# Fitting an antibody Fv to the surface of a cupin protein

The binder covers a surface built from strands and their adjoining loops, where exposed backbone lies among charged side chains and small nonpolar patches. This surface belongs to a quercetin dioxygenase-like cupin family protein from Paracandidimonas soli. Every structure and outcome discussed here is computed, and none is measured.

Target sequence: MKSISKLLGILGLAALVPLAQAYDSSKGDFLLQADQLQWEASAKTQRQLVHEDSAYRVKTVRLRIPPNTDLPPHGVKNGYFIATVISGTLQVGFGKTFEDGGLKTLPPGGVFSHPDSQEHYARTGAEPVVLQVTIIEGEKPEQRHAH

Starting Fv: VH: DVQLQESGPSLVKPSQTLSLTCSVTGDSITSGMWSWIRKFPGNRLEYMGYVDYSGDSDYNPSLKSRISITRDTSKNQYYLDLNSVTTEDTATYYCANLLNHYWGQGTLVTVSA VL: DIVLTQSPATLSVTPGNSVSLSCRASQSVGKTLHWYQQKSHESPRLLIKYASQRHSGIPSRFSGSGSGTDFTLSINSVETEDFGMYFCQQALQLPYTFGGGTKLEIK

A model of the two together, with the target as the first chain:
């Protein structure tokens, strides 16, 4: 049937567009399944690059923190972040000195952030913790100084 | 823009310690993972190790007995010390932040009597 | 350590022709394999990350494919500035490891 063949041909052409083709950033759309994300070694943790866009100065990663791990105070420089617990239970505290008494328990779905003048520290228990972190970078120094 | 620059001697005698400095501008070494990589004559690349945002270091097992990577956050610099060098340590040494895709220009170090 | 084996060691090509470079891993690295170019007297330049994602600013004549243990870098219509060394690197586990390189030279 001509109309069915046309529809199948159009879908067939769209389906034949290489799956290896990068997402079309001109549209701004993306969709990723969890098993499409790639783990990469990163010092004490593993990370997955989820999304990054230099025009919006945004990056989203997932971090897997091994069990029984302390992460010393740290934060973003000249920027902002939001972290969400995807799996496991994180202990998180705020400040530039790791203090056991400052740790708060943050189960899955929990969210934390702080300004770039502040730092946070963290601890995992018997289970690994996966966080999703979105980082927004501040304006580049040369652009600000060019005024 | 982030820049990494290696500095140190270009000639070291066998059995001495090779010491190099990486100076970082445009980013803080208190975040991320900061590495040393070397390229031997014949173009073989070897990952040597890192110092991380917490000041902890870890090394390629092949070098573990001879290597130290440290940092000075007040100078925004990190360092390579490789002890007991031989002529087989002759290489171009790079500092790098591979997660953010930054490389220094490299410095050739020749180990010879 | 994960051993990466690149072939061929040297590839002679006339500008305008297309080439493919191979990298094989001793165990699966999924897609966590990166490709670098290094010209004489320069530092390595990232071309392709995660097997197939072109890094920002890299010309579209460079492309990557593969997963697991077998990976390919393709250069469509080689230009004179493309001659130099090409390395693959796995980033799945530490220590990171690099392939032995492929030298791309003018025929």
């Amino acid at each position: 049937m001509k109309s069915i063949s046309k529809l199948l041909g159009i879908l067939g052409l769209a389906a034949l567009v290489p799956l290896a083709q990068a997402y079309d950033s001109s549209k701004g759309d993306f969709l990723l399944q969890a098993d499409q994300l790639q783990w990469e070694a990163s010092a004490k943790t593993q990370r997955q690059l989820v999304h990054e866009d230099s025009a919006y100065r945004v990056k989203t990663v997932r971090l897997r923190i091994p069990p029984n791990t302390d992460l010393p105070p740290h934060g973003v420089k000249n920027g902002y972040f939001i972290a969400t617990v995807i799996s496991g239970t994180l202990q998180v505290g705020f400040g530039k000195t790791f203090e056991d008494g400052g740790l708060k328990t943050l189960p899955p779905g929990g969210v934390f952030s702080h300004p770039d003048s502040q730092e946070h520290y963290a601890r995992t228990g018997a289970e690994p913790v996966v966080l999703q972190v979105t980082i927004i970078e501040g304006e580049k120094p040369e652009q600000r100084h060019a005024h | 823009d982030v820049q990494l620059q290696e500095s140190g001697p270009s000639l070291v005698k066998p059995s001495q310690t090779l010491s190099l400095t990486c100076s970082v501008t445009g980013d803080s070494i208190t975040s991320g993972m900061w590495s040393w990589i070397r390229k031997f004559p014949g173009n073989r690349l070897e990952y040597m190790g890192y110092v991380d945002y917490s000041g902890d270091s870890d090394y390629n097992p092949s070098l573990k007995s001879r290597i130290s990577i440290t940092r000075d956050t007040s100078k925004n610099q990190y360092y390579l010390d490789l002890n007991s060098v031989t002529t087989e340590d002759t290489a171009t040494y790079y500092c790098a932040n591979l997660l953010n895709h930054y490389w220094g220009q490299g410095t050739l170090v020749t180990v010879s009597a | 350590d994960i051993v990466l084996t690149q072939s061929p060691a040297t590839l002679s090509v006339t500008p305008g022709n297309s080439v493919s470079l191979s990298c094989r891993a001793s165990q699966s690295v999924g897609k966590t394999l990166h490709w670098y170019q290094q010209k004489s007297h320069e530092s390595p330049r990232l071309l392709i990350k995660y097997a197939s994602q072109r890094h920002s600013g890299i010309p579209s004549r460079f492309s990557g494919s593969g997963s697991g243990t077998d990976f390919t870098l393709s250069i469509n219509s080689v230009e004179t500035e493309d001659f130099g060394m090409y390395f693959c690197q796995q980033a799945l586990q530490l220590p990171y490891t690099f392939g032995g390189g492929t030298k791309l030279e003018i025929k």

Binder residues carry the prefix HC or LC for the heavy or light chain, and unprefixed residues belong to the target. Numbering is sequential along each chain and follows no antibody scheme. Each mutant derives from the best design so far, the incumbent.

## 1. HC L99Q/LC L94F

In CDR-H3, HC L99 rests against E40, S42 and R47, with a hydrogen bond from its backbone to R47. In CDR-L3, LC L94 touches A41. In this mutant, the predicted bond with the target is far weaker than in the starting design. No reliable pose emerges, so neither replacement can be singled out.

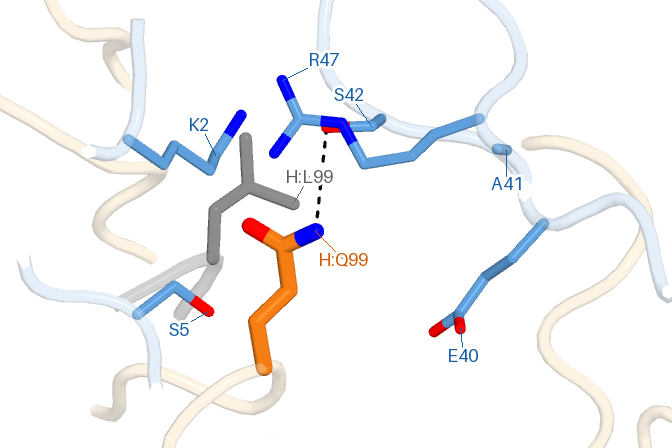
HC L99Q near E40, A41, S42 and R47, with the old side chain gray, the new one orange and target residues blue. The close-ups each come from a single predicted structure, whose polar contacts are dashed; only those that persist from model to model count as bonds in the text.

## 2. HC T30Q/LC T32V

HC T30 in CDR-H1 grazes K77, while LC T32 in CDR-L1 touches E40 and hydrogen-bonds to the W39 backbone. The mutant's predicted hold on the target is stronger, and it becomes the incumbent. HC Q30 settles against K77, and LC V32 keeps the E40 contact. The lost hydrogen bond appears dispensable, although either replacement could account for the gain.

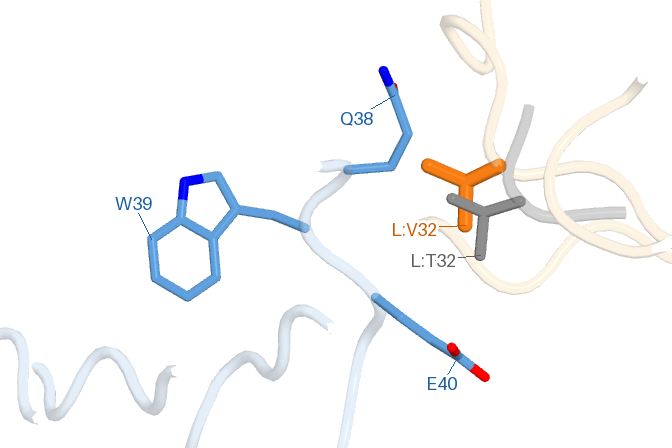
LC T32V beside Q38, W39 and E40.

## 3. HC Y50F/HC Y53F

Both tyrosines belong to CDR-H2, where HC Y50 meets A43 and HC Y53 lies against P72 and H74. The sequence containing the two phenylalanines is predicted to bind more loosely. HC F50 still meets A43, while HC F53 keeps P72 and exchanges H74 for L71. One or both hydroxyls may help orient the rings or suit a partly solvated edge.

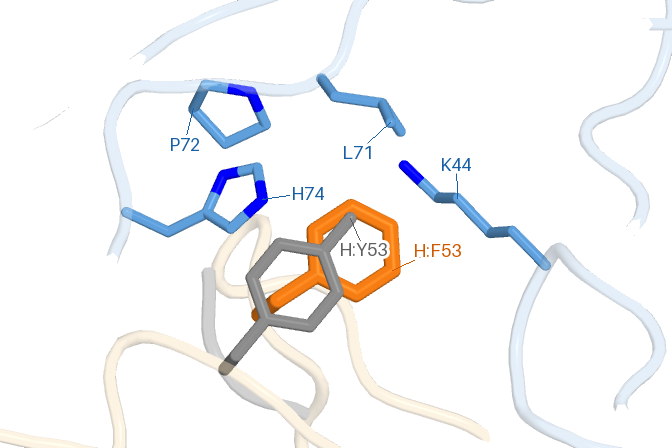
HC Y53F with K44, L71, P72 and H74.

## 4. HC Y50L/LC L94H

HC Y50 and LC L94 converge on A43, and LC L94 also touches A41. Here the modelled association is much weaker than in the incumbent. The Fv cannot be placed with confidence. Shrinking one side chain and making the other polar may spoil the cover over these two alanines.

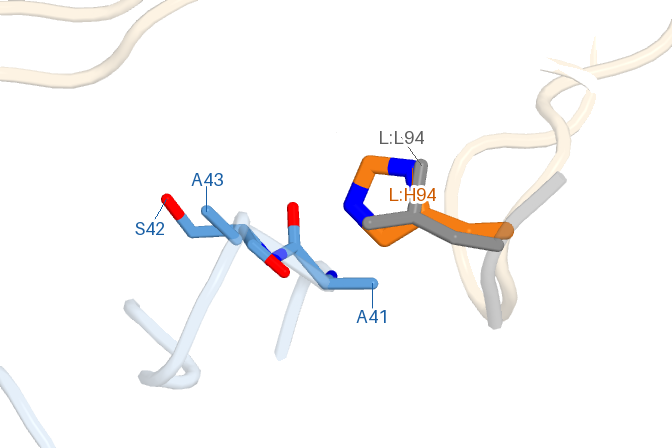
LC L94H beside A41, S42 and A43.

## 5. HC Y50V/LC A91L

HC Y50 contacts A43, and LC A91 in CDR-L3 forms a backbone-to-backbone hydrogen bond with A41. The binder's computed hold is far weaker, with no dependable geometry to inspect. Leucine may crowd the close approach of the backbones, and valine may leave the tyrosine's space unfilled.

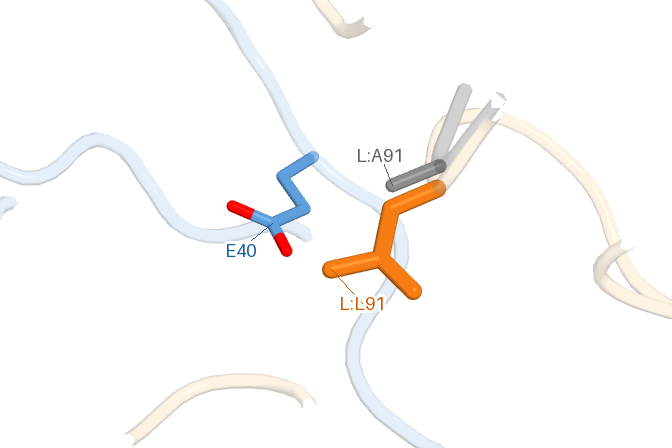
LC A91L near E40, with the mutant laid onto the earlier design's pose.

## 6. HC Y53V/HC S54L/HC H101N

HC Y53 covers P72 and H74, HC S54 touches P72, and HC H101 in CDR-H3 has no persistent target contact. This sequence is predicted to bind far more loosely, and its placement is uncertain. Removing the ring that lies against proline is a plausible cause, but the three replacements cannot be separated.

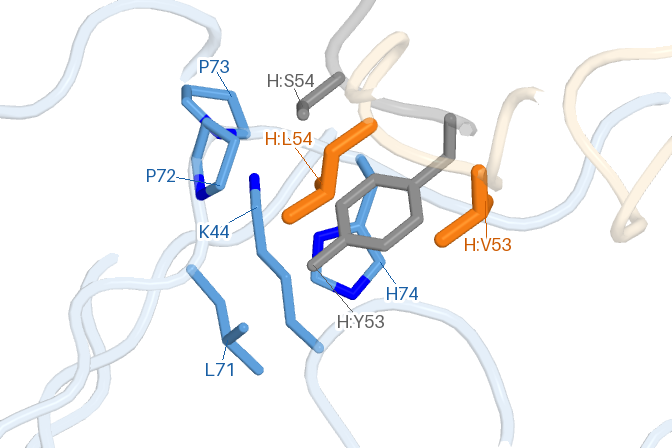
HC Y53V/HC S54L near L71, P72 and H74, with the mutant superimposed on the earlier design's pose.

## 7. HC L99N/LC Y96K

HC L99 lies against E40, S42 and R47, while LC Y96 in CDR-L3 hydrogen-bonds to the A41 backbone. The predicted bond with the target is stronger than in the incumbent, and both replacements are carried forward.

HC N99 hydrogen-bonds to E40, S42 and the A41 backbone while preserving its backbone bond to R47. LC K96 keeps the A41 bond and adds a salt bridge to E40. Elsewhere, HC D1 pairs with K140, HC S31 meets H74 and HC N100 bonds to R47, while HC S54 loses its packing against P72 and LC Y50 against E40. The likely advantage is that polar target groups acquire complementary partners. Glutamine is also an amide, so the contrast with mutant 1 may reflect its extra length or the different accompanying replacement.

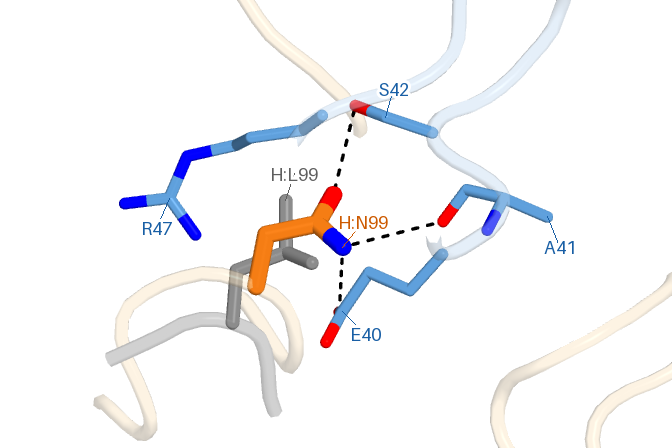
HC L99N among E40, A41, S42 and R47.

## 8. HC G26I/LC K31F

HC G26 in CDR-H1 only brushes K77, and LC K31 in CDR-L1 lies along Q38. The modelled hold on the target is weaker. HC I26 skims K77 and E137, LC F31 retains Q38, and HC Q30 gains a hydrogen bond to the P73 backbone. These contacts do not explain the decline.

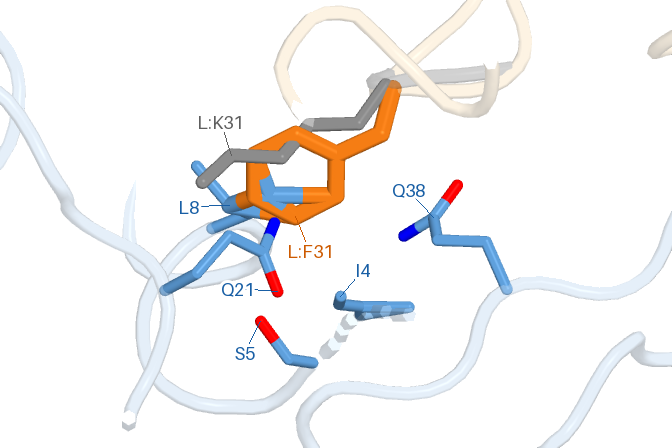
LC K31F near Q38 and Q21, with the old binder laid onto the new pose.

## 9. HC D52E/HC D56W

Both CDR-H2 aspartates form salt bridges with K44, and HC D52 also touches A43. The sequence containing this pair is expected to bind far more loosely. No convincing complex is obtained. Lengthening one acidic side chain and removing the other's charge probably disrupts the pairing with the lysine.

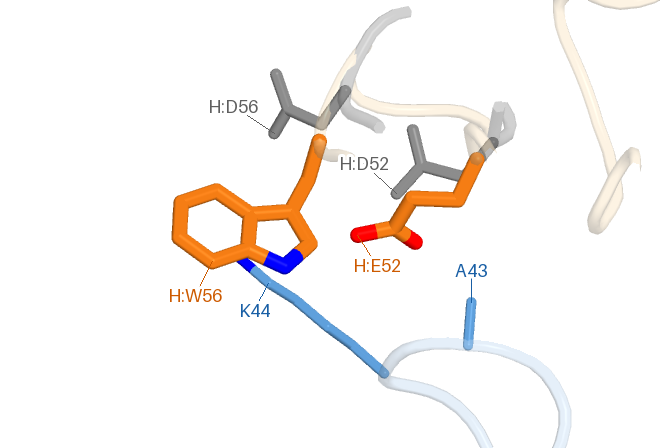
HC D52E/HC D56W beside A43 and K44.

## 10. HC N100D/LC A91G

HC N100 in CDR-H3 hydrogen-bonds to R47 and K59, while LC A91 touches E40 and pairs with the A41 backbone. The computed association is stronger, making this mutant the incumbent. HC D100 forms salt bridges with both basic residues, and LC G91 keeps the backbone bond, though HC N99 loses its hydrogen bond to E40. Aspartate adds complementary charge with almost no change of shape, which plausibly explains the gain, but glycine may also contribute.

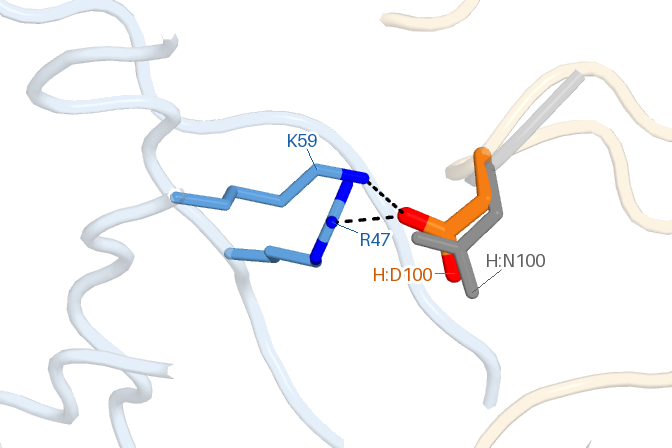
HC N100D with R47 and K59, the old binder being laid onto the new pose.

## 11. HC Q30T/HC S31F/LC G30N

HC Q30 now only skirts P72, P73, H74 and E119, its neighbour HC S31 touches H74, and LC G30 grazes Q38. The binder's predicted hold is stronger, and all three replacements are kept. HC F31 spans L63, L71 and H74, the restored HC T30 meets H74, and HC D1 gains a salt bridge to R57. LC N30 remains marginal. Covering two leucines with an aromatic ring seems the likeliest benefit, although no mutant isolates it.

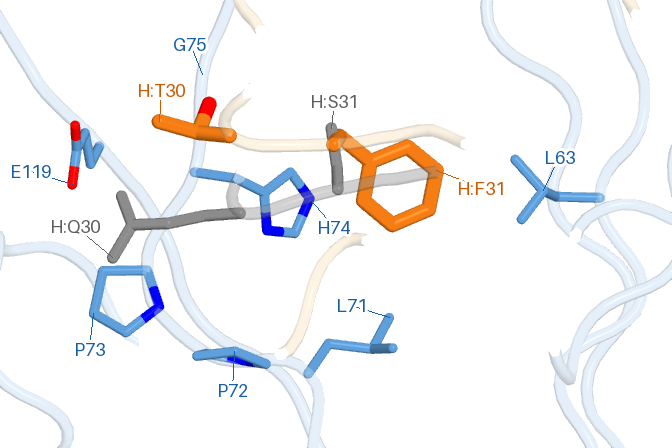
HC Q30T/HC S31F facing L63, L71, P72 and H74.

## 12. LC K31H/LC V32W

These CDR-L1 neighbours contact Q38 and E40, respectively. The resulting sequence is predicted to bind much more loosely than the incumbent. It yields no trustworthy pose, possibly because tryptophan is too large for a site that accommodates threonine and valine.

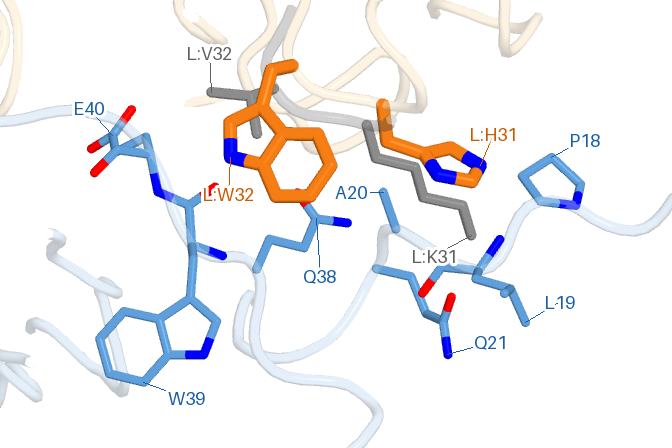
LC K31H/LC V32W near Q38, W39 and E40.

## 13. HC Y50R/HC Y53L

HC Y50 meets A43, and HC Y53 now covers T45, L71 and P72. The modelled bond with the target is far weaker than in the incumbent. HC R50 forms a salt bridge with E40, but HC L53 loses P72 and the pose shifts. HC M33 moves from S42 to T45 and Q46, HC F31 trades L63 for a backbone bond to R47, and HC D1 parts from R57. The new charge pair apparently cannot offset the rearrangement, perhaps because LC K96 already serves E40.

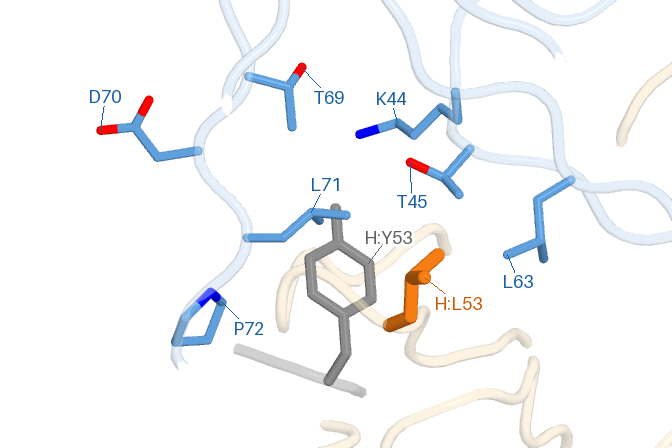
HC Y53L with T45, L63, L71 and P72.

## 14. HC S28W/HC T30S/HC N99W

HC S28 touches K77, HC T30 touches H74, and HC N99 hydrogen-bonds to A41, S42 and R47. The mutant's computed hold is weaker. HC W28 stays against K77, while HC S30 merely brushes P72 and P73. HC W99 contacts E40, R47, Q48 and V61 without the asparagine's hydrogen bonds. HC D1 also loses its bonds to R57 and E137, and HC F31 leaves L63. Added bulk seems a poor substitute for well-placed polar groups.

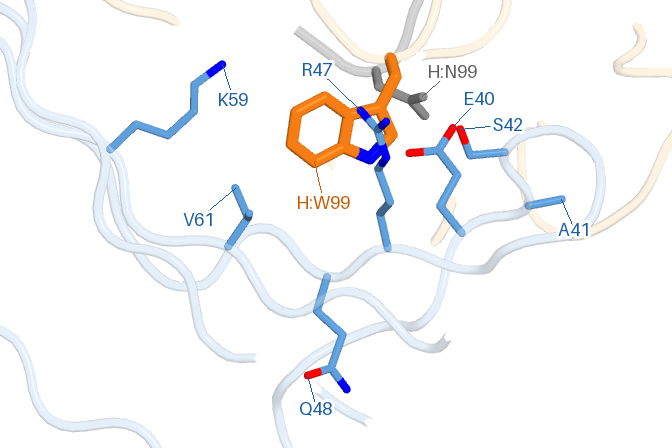
HC N99W among E40, S42, R47, Q48 and V61.

## 15. HC M33W/HC D56Y

HC M33 in CDR-H1 lies over S42 and A43, and HC D56 pairs with K44. The sequence carrying both aromatics is predicted to bind far more loosely, and its contacts cannot be assigned reliably. Crowding by tryptophan may contribute, as may loss of the same salt bridge removed in mutant 9.

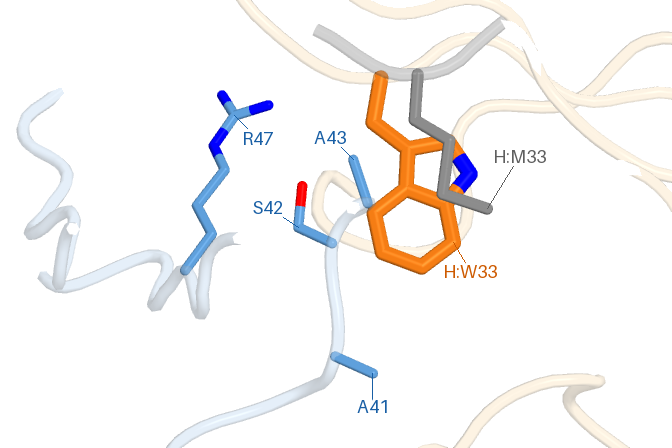
HC M33W beside A41, S42, A43 and R47.

## The resulting design and the target's preferences

Mutant 11 is the best design overall, with far stronger predicted binding than the start. Its net replacements are HC S31F/HC L99N/HC N100D and LC G30N/LC T32V/LC A91G/LC Y96K.

Final Fv: VH: DVQLQESGPSLVKPSQTLSLTCSVTGDSITFGMWSWIRKFPGNRLEYMGYVDYSGDSDYNPSLKSRISITRDTSKNQYYLDLNSVTTEDTATYYCANLNDHYWGQGTLVTVSA VL: DIVLTQSPATLSVTPGNSVSLSCRASQSVNKVLHWYQQKSHESPRLLIKYASQRHSGIPSRFSGSGSGTDFTLSINSVETEDFGMYFCQQGLQLPKTFGGGTKLEIK

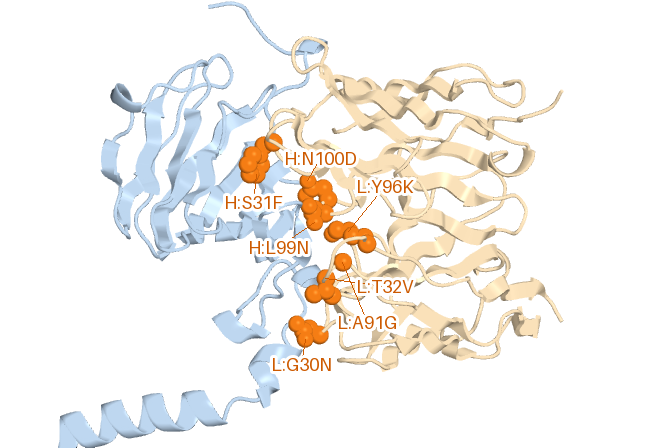
The whole final complex, with the target pale blue, the binder pale orange and side chains that differ from the start as orange spheres.

Along E40, A41 and S42, the predictions favor closely fitted polar partners. Asparagine at HC 99 supplies hydrogen bonds, lysine at LC 96 supplies the countercharge, and LC H34 and LC Y50 also bond to E40. A small residue at LC 91 suits the backbone pairing with A41. Acidic side chains are favored opposite the target's basic ones: HC D100 for R47 and K59, HC D56 for K44, and framework HC D1 for R57 and K140.

Over the patch formed by L63, L71, P72 and H74, the predictions favor rings, with phenylalanine at HC 31 and tyrosine at HC 53. They also favor keeping HC M33, HC Y50, HC D52 and LC L94 around A43.

The changes to avoid appear to be replacing either CDR-H2 tyrosine at HC 50 or HC 53, removing the charge at HC 56, and adding bulk at HC 33, HC 99, LC 32 or LC 91. Because every mutant combines replacements, these preferences for single positions remain inferences.